Mutating an antibody against a Spo0E-like sporulation regulatory protein

The surface our antibody covers is mostly helical, with lysine and arginine side chains set among aromatic, aliphatic and amide groups. It belongs to a Spo0E-like sporulation regulatory protein from Eubacteriales. Nothing here is measured experimentally: both the structures and the effects on binding are computed predictions.

Target sequence, possibly one domain of the protein: MINISLTFDEEMKLYTLIKIELRHCIKEKRSYEKKLKKNEISEEWIKSTEHVMRYLDENIKAYKAIYNKLNKK

Starting antibody Fv: VH: QVQLVQSGAEVKKPGSSVKVSCKASGGIFDDANLHWVRQAPGQGLEWMGGIILLTENPDYNQRFKGRVTITADESTSTAYMELSSLRSEDTAVYYCARIGDGQTYKSPLVYWGQGTLVTVSS VL: DIVMTQTPLSLSVTPGQPASISCRSSQSLVDSYGNTYLHWYLQKPGQSPQLLIYFASNRASGVPDRFSGSGSGTDFTLKISRVEAEDVGVYYCMQTLYEPPTFGQGTKLEIK

Computed backbone of the complex, before any changes:
Amino acid sequence: MINISLTFDEEMKLYTLIKIELRHCIKEKRSYEKKLKKNEISEEWIKSTEHVMRYLDENIKAYKAIYNKLNKK
Amino acid sequence: QVQLVQSGAEVKKPGSSVKVSCKASGGIFDDANLHWVRQAPGQGLEWMGGIILLTENPDYNQRFKGRVTITADESTSTAYMELSSLRSEDTAVYYCARIGDGQTYKSPLVYWGQGTLVTVSS
Amino acid sequence: DIVMTQTPLSLSVTPGQPASISCRSSQSLVDSYGNTYLHWYLQKPGQSPQLLIYFASNRASGVPDRFSGSGSGTDFTLKISRVEAEDVGVYYCMQTLYEPPTFGQGTKLEIK
Repeated sequence: MINISLTFDEEMKLYTLIKIELRHCIKEKRSYEKKLKKNEISEEWIKSTEHVMRYLDENIKAYKAIYNKLNKK
Repeated sequence: QVQLVQSGAEVKKPGSSVKVSCKASGGIFDDANLHWVRQAPGQGLEWMGGIILLTENPDYNQRFKGRVTITADESTSTAYMELSSLRSEDTAVYYCARIGDGQTYKSPLVYWGQGTLVTVSS
Repeated sequence: DIVMTQTPLSLSVTPGQPASISCRSSQSLVDSYGNTYLHWYLQKPGQSPQLLIYFASNRASGVPDRFSGSGSGTDFTLKISRVEAEDVGVYYCMQTLYEPPTFGQGTKLEIK
């Protein structure tokens, strides 16, 4: 566990940044899911798309945990 | 301008369930947190639970222990509260309410729906 | 649960006269940043609650300056400098620092 002392303003700025990045990751993943479901990704790009989506899943999980902690702190 | 419009009044029998909807317009739906508050006839206000809309992370008042389920559907900008195993003491007006834009879960409730009367009677 | 106690539970006020409503919490509502998580709502007859005062002393948008909030820690006061007919309804204090958020019992304000 790492403990950091933030001012209120610093915490609110961090909250906003996490919110923006989380929303972006979710939207980006939804875009890829939609394209894969509609068969709009060529076969040569399917593996790299799936790799990006796993990376987005990892980021979404971490950002959700941070966002939930900041929201209820 | 954020507006919250709730589903219409319902009459239910004891033991059944009710699902109240709260459709948001204006503002960014998942930019805030949404809560449910009820008011029995002639009584005060009681917090039932809330949800962090962006993460769909609900939290519940333990007083309702397992009877309340709060969900949201971002694609329709609609939140839901379902109350199961209804009893006559669940007769109340149910409000959805939302914090201001850019606020946290502990912020004041700024926008309120019009309320949904749920009547539980035999 | 944090108990919020309002006094009085009922007020009858002549128009133009001041009114004062007290709210006391069972624990301090101040967080580590010094913010106070106490809010006041008015529910006019037949309406949804509306926010009047947030974080103890800030007036919500559109709320007349005859409304003011004060207090710290556990003791809070809502004051109306000159009561008007449109001020009738039930006033609630609410704490949002501790889960579950809790409301006071309400104070009904009527015109005499």

Numbering runs sequentially along each chain and follows no antibody scheme. Antibody residues are marked VH or VL, and unmarked residues belong to the target.

At the outset, VH Asp30 and VH Asp31 in CDR-H1 form salt bridges with Arg23, the latter also with Lys19. CDR-H2 lies against Leu22, Tyr67 and Asn68. CDR-H3 spans Met12, Tyr15 and the target's C-terminus, while CDR-L1 meets Thr7, Phe8 and Glu11. Each mutant is built from the running best and compared with it.

What happens if we put VH Q103M and VH Y105S into CDR-H3?

Result: Predicted affinity decreases. VH Gln103 makes a hydrogen bond from its backbone to Tyr15, whereas the methionine only grazes that residue. VH Ser105 still engages Asn71 but loses the tyrosine's packing against Lys72. Either loss could matter.

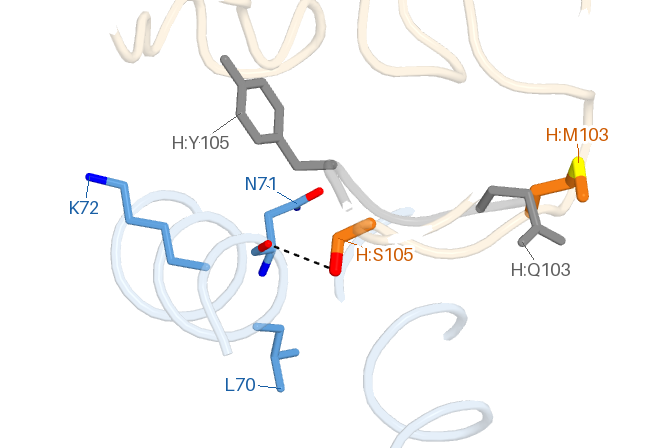
VH Y105S and VH Q103M with target Leu70, Asn71 and Lys72; old side chains are gray, new ones orange and target residues blue. Here and below, any dashes link polar atoms that lie close in one sampled model; the text follows the consensus of the predictions, so the two can differ.

How about VH T104I with VH K106D?

Result: The pair is predicted to weaken binding. VH Ile104 keeps the threonine's contact with Tyr15 but loses Met12. VH Lys106 donates a hydrogen bond to the backbone of Lys73, which an aspartate side chain cannot do, and VH Asp106 finds no lasting partner.

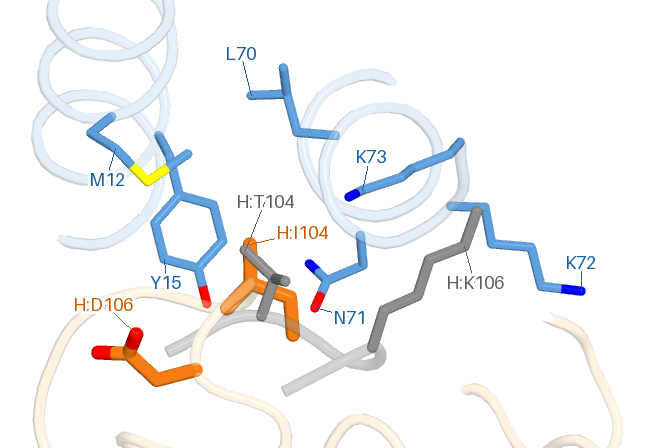
VH T104I and VH K106D with target Met12, Tyr15 and Leu70 through Lys73.

What would you expect from VH K106R and VL E99D?

Result: The predicted effect is negative. VH Arg106 bonds to the backbone of Lys72 as well as Lys73, and VL position 99 makes no steady contact either way. Elsewhere, VH Leu54 loses contact with Arg23. These contacts offer no clear explanation.

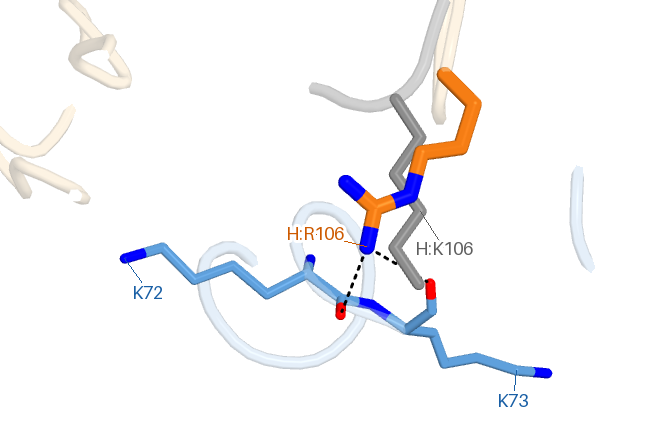
VH K106R beside target Lys72 and Lys73.

Suppose we combine VH I52W with VH Y105N. What follows?

Result: This is expected to be a far weaker binder. The complex cannot be modelled reliably, so the new contacts are unknown. VH Ile52 sits among Tyr67, Asn68, Asn71 and Lys72, where tryptophan may be too bulky, but the mutant also removes the ring of VH Tyr105 from Asn71 and Lys72.

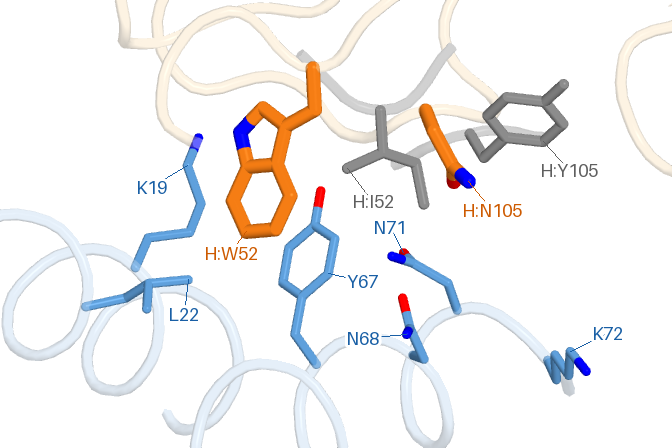
VH I52W and VH Y105N with target Tyr67, Asn68, Asn71 and Lys72.

What if two tyrosines change, through VH Y105F and VL Y33H?

Result: Predicted affinity increases, and this mutant replaces the starting design as the running best. VH Phe105 keeps the packing against Asn71 and Lys72 and adds a hydrogen bond between its backbone and that of Asn71. VL His33 preserves the contacts with Thr7, Phe8 and Glu11, including the hydrogen bond to Glu11. Better seating of CDR-H3 is plausible, though either mutation could be responsible.

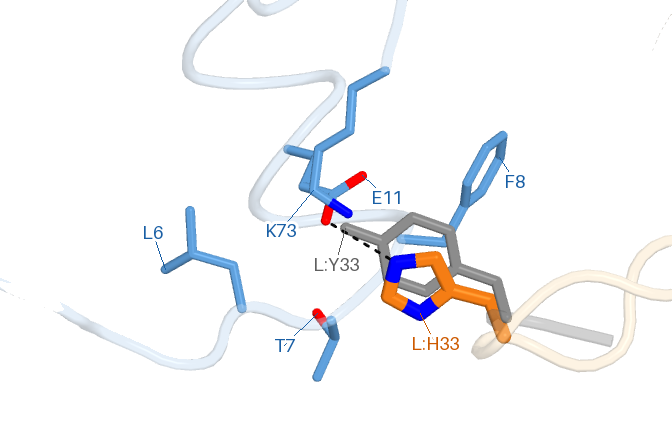
VL Y33H with target Thr7, Phe8 and Glu11.

How does binding respond when VH N57D and VH Q103E turn two amides into acids?

Result: Predicted affinity is about unchanged, so neither is kept. In CDR-H2, VH Asp57 stays against Asn68 and turns a hydrogen bond with Lys72 into a salt bridge. VH Glu103 retains its backbone bond to Tyr15. The bridge may add little, or the two effects may cancel.

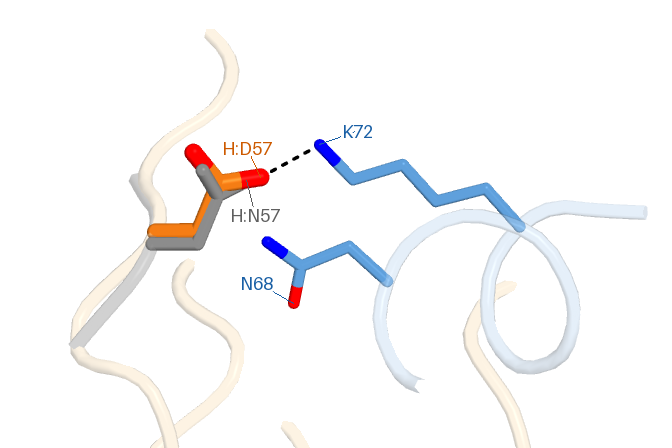
VH N57D beside target Asn68 and Lys72.

And if VH N57D comes with VH I99T?

Result: This pair is expected to enhance affinity, and both join the running best. The salt bridge to Lys72 forms again, while VH position 99 in CDR-H3 has no steady target contact before or after. Some CDR-H3 packing against Met12 and Asn71 is lost. The threonine may act through loop shape, but contacts alone do not explain the gain.

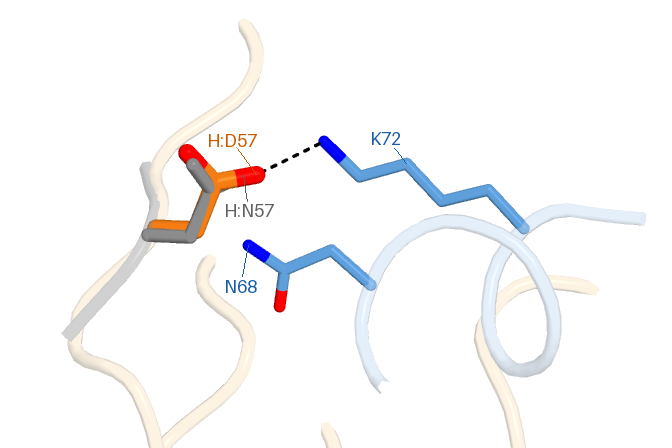
VH N57D with target Asn68 and Lys72.

What do VH I28K and VH T55S do together?

Result: They are expected to reduce affinity. In CDR-H1, VH Ile28 only brushes Arg23, and lysine puts a potentially repulsive positive charge there. In CDR-H2, VH Ser55 keeps the hydrogen bond to Asn68 and the contact with Lys64, but without threonine's methyl group it no longer packs against Tyr67 and Asn68.

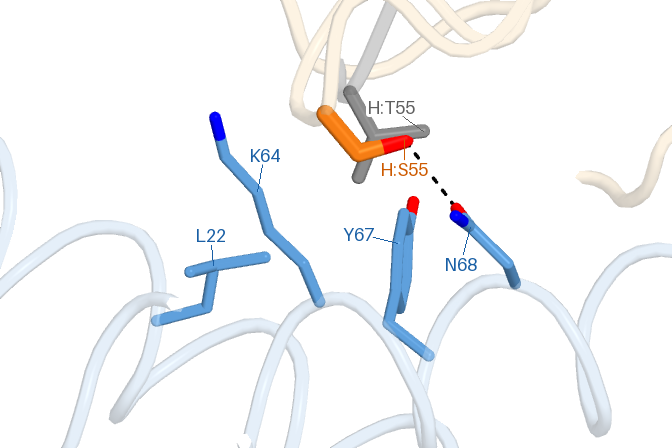
VH T55S with target Lys64, Tyr67 and Asn68.

Where does VH T55Y with VH K106D take us?

Result: Predicted affinity decreases sharply, and no dependable binding arrangement emerges. Tyrosine may not fit where VH Thr55 meets Lys64, Tyr67 and Asn68, and the lysine that bonds to Lys73 is gone too.

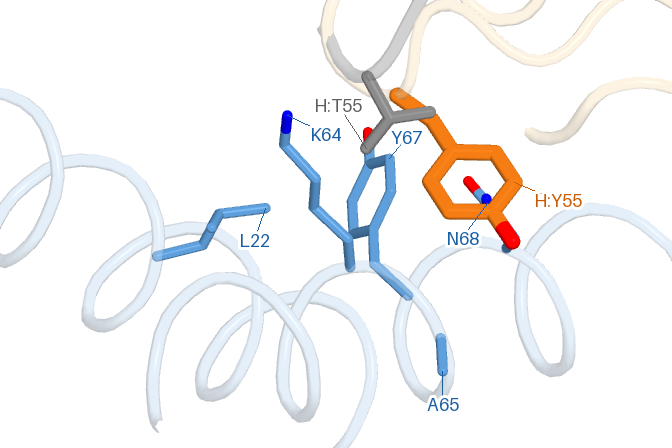
VH T55Y laid onto the earlier design's pose, with target Lys64, Tyr67 and Asn68.

What about VH N33F in CDR-H1, together with the reversion VH D57N?

Result: The predicted effect is strongly negative. VH Phe33 rests against Tyr67 and Asn71 but cannot reproduce asparagine's hydrogen bond to Asn71, and VH Phe105 loses its bond to the Asn71 backbone. The salt bridge from VH position 57 to Lys72 also reverts to a hydrogen bond. The added nonpolar contact seems a poor exchange for these polar ones.

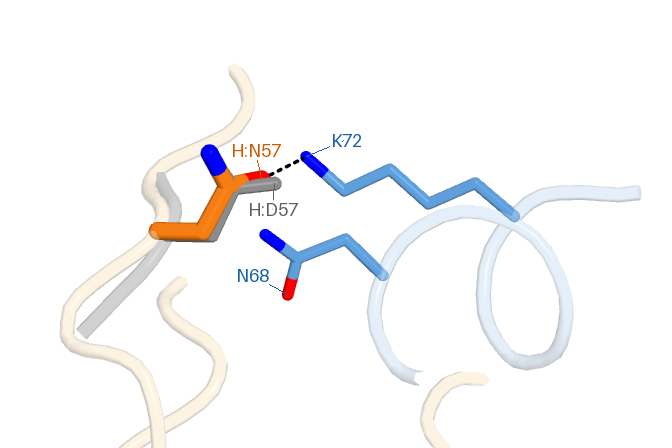
VH D57N beside target Asn68 and Lys72.

How does VH D57N fare alongside VH L54N?

Result: This combination is predicted to weaken binding greatly, and its placement on the target is uncertain. In the running best, VH Leu54 lies against Leu22, Arg23 and Tyr67, a partly greasy patch that probably suits asparagine poorly. The acid facing Lys72 from VH position 57 is also removed.

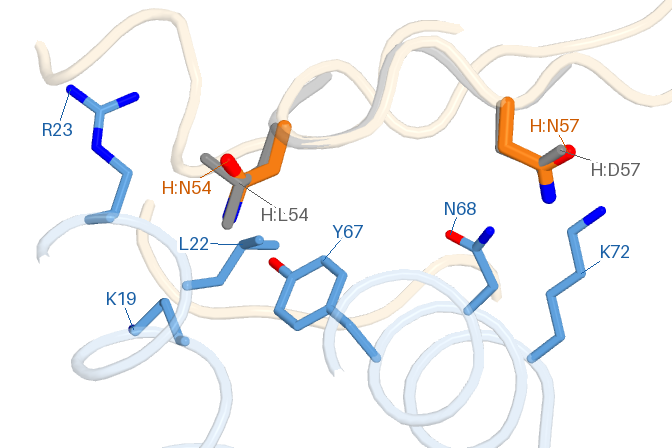
VH L54N and VH D57N with target Leu22, Arg23, Tyr67, Asn68 and Lys72.

What is your guess for VH I52L and VH P58F, both in CDR-H2?

Result: The mutant is expected to be a much weaker binder, with no trustworthy model of its contacts. Leucine branches differently from isoleucine and may fit poorly between Tyr67 and Lys72. VH Pro58 hardly reaches Lys72, but its rigid ring may shape the loop.

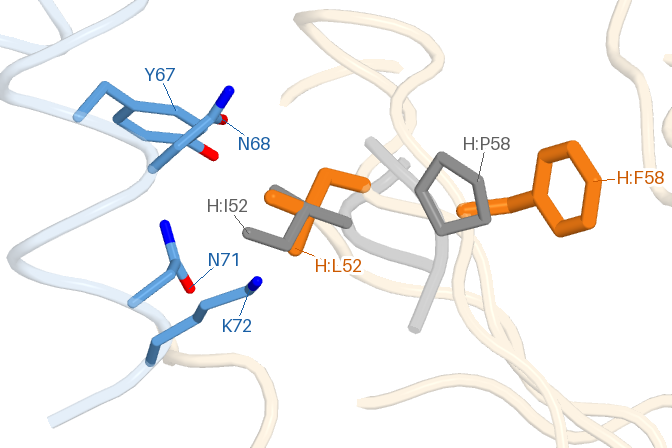
VH I52L and VH P58F with target Tyr67, Asn68, Asn71 and Lys72.

What comes of VH D30W with VH T55R?

Result: These are expected to reduce affinity substantially, and the bound structure is unresolved. Tryptophan cannot replace the salt bridge from VH Asp30 to Arg23. Arginine would bring bulk and positive charge next to Lys64, where VH Thr55 packs.

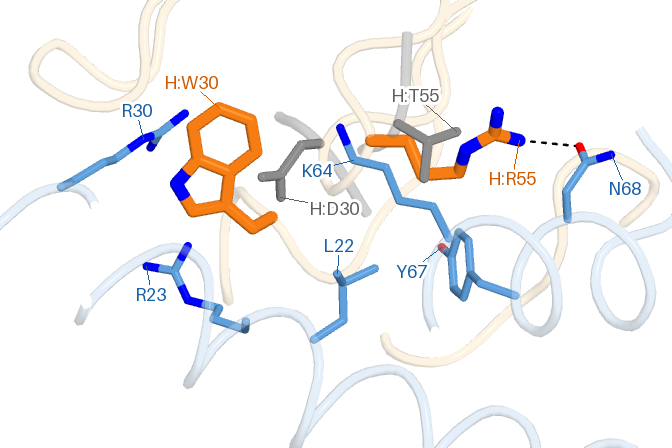
VH T55R and VH D30W with target Arg23, Arg30, Lys64, Tyr67 and Asn68.

Which way do VH F105R and VL N35D move things?

Result: Predicted affinity decreases. VH Arg105 keeps the backbone bonds to Asn71 and packs against Asn71 and Lys72. VL position 35 in CDR-L1 only skims Phe8 in either form, although VL His33 loses its packing against Glu11. A positive charge beside Lys72 may be unfavorable, but the contacts leave the cause open.

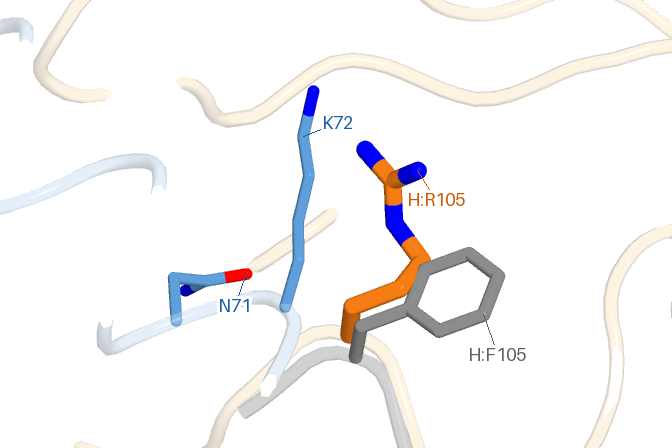
VH F105R beside target Asn71 and Lys72.

What happens with VH A32G and VH T104R?

Result: The pair is predicted to strengthen binding and becomes the running best. VH Thr104 touches Tyr15 and Asn71. Arginine keeps both, reaches Met12, forms a salt bridge with Glu11 and bonds to the backbone of Leu70. These gains appear to outweigh losing the VH Asp57 bridge to Lys72 and the hydrogen bonds from VH Gln103 to Tyr15 and VH Lys106 to Lys73. VH position 32 in CDR-H1 makes no steady contact either way, but could contribute indirectly.

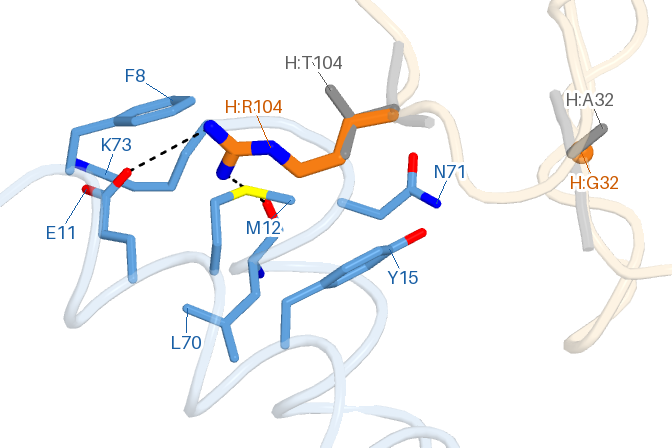
VH T104R and VH A32G with target Glu11, Met12, Tyr15, Leu70 and Asn71.

How would you call VH D59G with VH R104F?

Result: The predicted effect is negative. VH Phe104 preserves the packing against Met12, Tyr15 and Asn71 but loses the polar bonds to Glu11 and Leu70. In CDR-H2, VH Gly59 gives up a salt bridge to Lys72. VH Asp57 regains its own bridge, apparently without making up the difference.

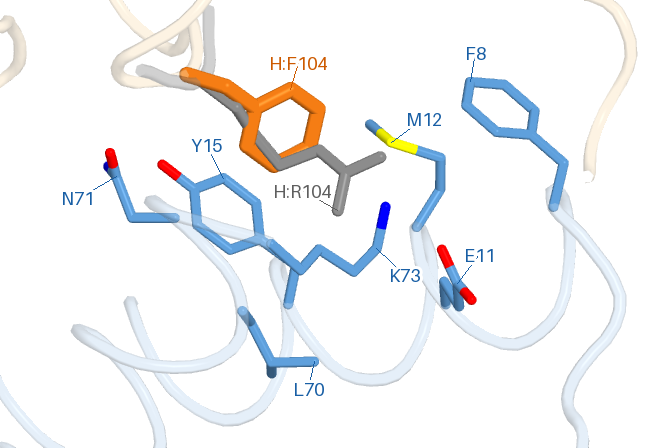
VH R104F with target Glu11, Met12, Tyr15, Leu70 and Asn71.

What do you make of VH K106E with VL H33I?

Result: Predicted affinity decreases steeply. VL Ile33 touches only Phe8, losing histidine's contact with Thr7 and its hydrogen bonds to Glu11 and the Phe8 backbone. VH Glu106 still meets Lys72 and Lys73, with its hydrogen bond shifted to the Lys73 backbone. The clearer losses are in VL, but the charge reversal may also cost something.

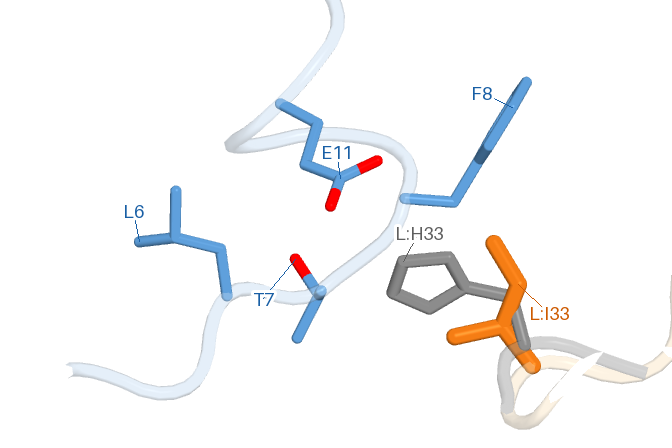
VL H33I with target Thr7, Phe8 and Glu11.

The overall best carries VH A32G, VH N57D, VH I99T, VH T104R, VH Y105F and VL Y33H. Its interface is modelled with confidence, and it is expected to be a far stronger binder than the starting design.

Final sequence: VH: QVQLVQSGAEVKKPGSSVKVSCKASGGIFDDGNLHWVRQAPGQGLEWMGGIILLTEDPDYNQRFKGRVTITADESTSTAYMELSSLRSEDTAVYYCARTGDGQRFKSPLVYWGQGTLVTVSS VL: DIVMTQTPLSLSVTPGQPASISCRSSQSLVDSHGNTYLHWYLQKPGQSPQLLIYFASNRASGVPDRFSGSGSGTDFTLKISRVEAEDVGVYYCMQTLYEPPTFGQGTKLEIK

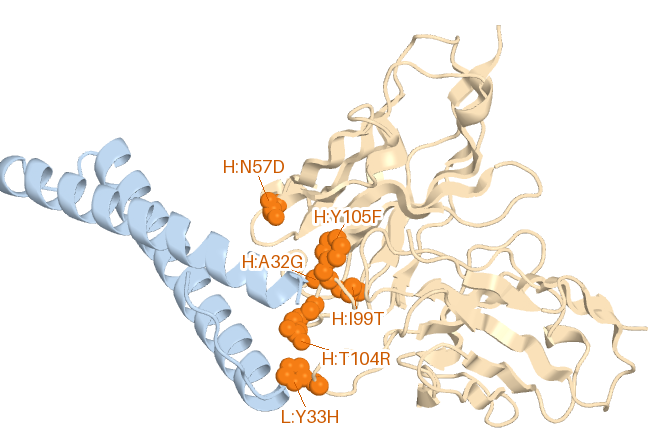
The whole final complex, with the target pale blue, the antibody pale orange and side chains that differ from the start as orange spheres.

So what does this target want? Because the mutations come in pairs, preferences at single positions are inferences. The predictions favor acids facing its basic residues: VH Asp30 and VH Asp31 at the Lys19 and Arg23 patch, and VH Asp59 at Lys72, with less certain help from VH Asp57. Around Tyr67 they favor the compact packing of VH Ile52, VH Leu54 and VH Thr55. At Asn71 they favor a hydrogen-bonding amide, VH Asn33, and an aromatic neighbor, VH Phe105. Glu11 is best served by the long, positive VH Arg104, which also covers Met12 and Tyr15, and by a hydrogen-bonding ring, VL His33. VH Lys106 holds the C-terminal backbone.

The predictions disfavor mutants that enlarge, trim or reshape the CDR-H2 packing residues, add positive charge beside Arg23, Lys64 or Lys72, replace VH Lys106, or swap the polar partners of Glu11 and Asn71 for purely hydrophobic side chains.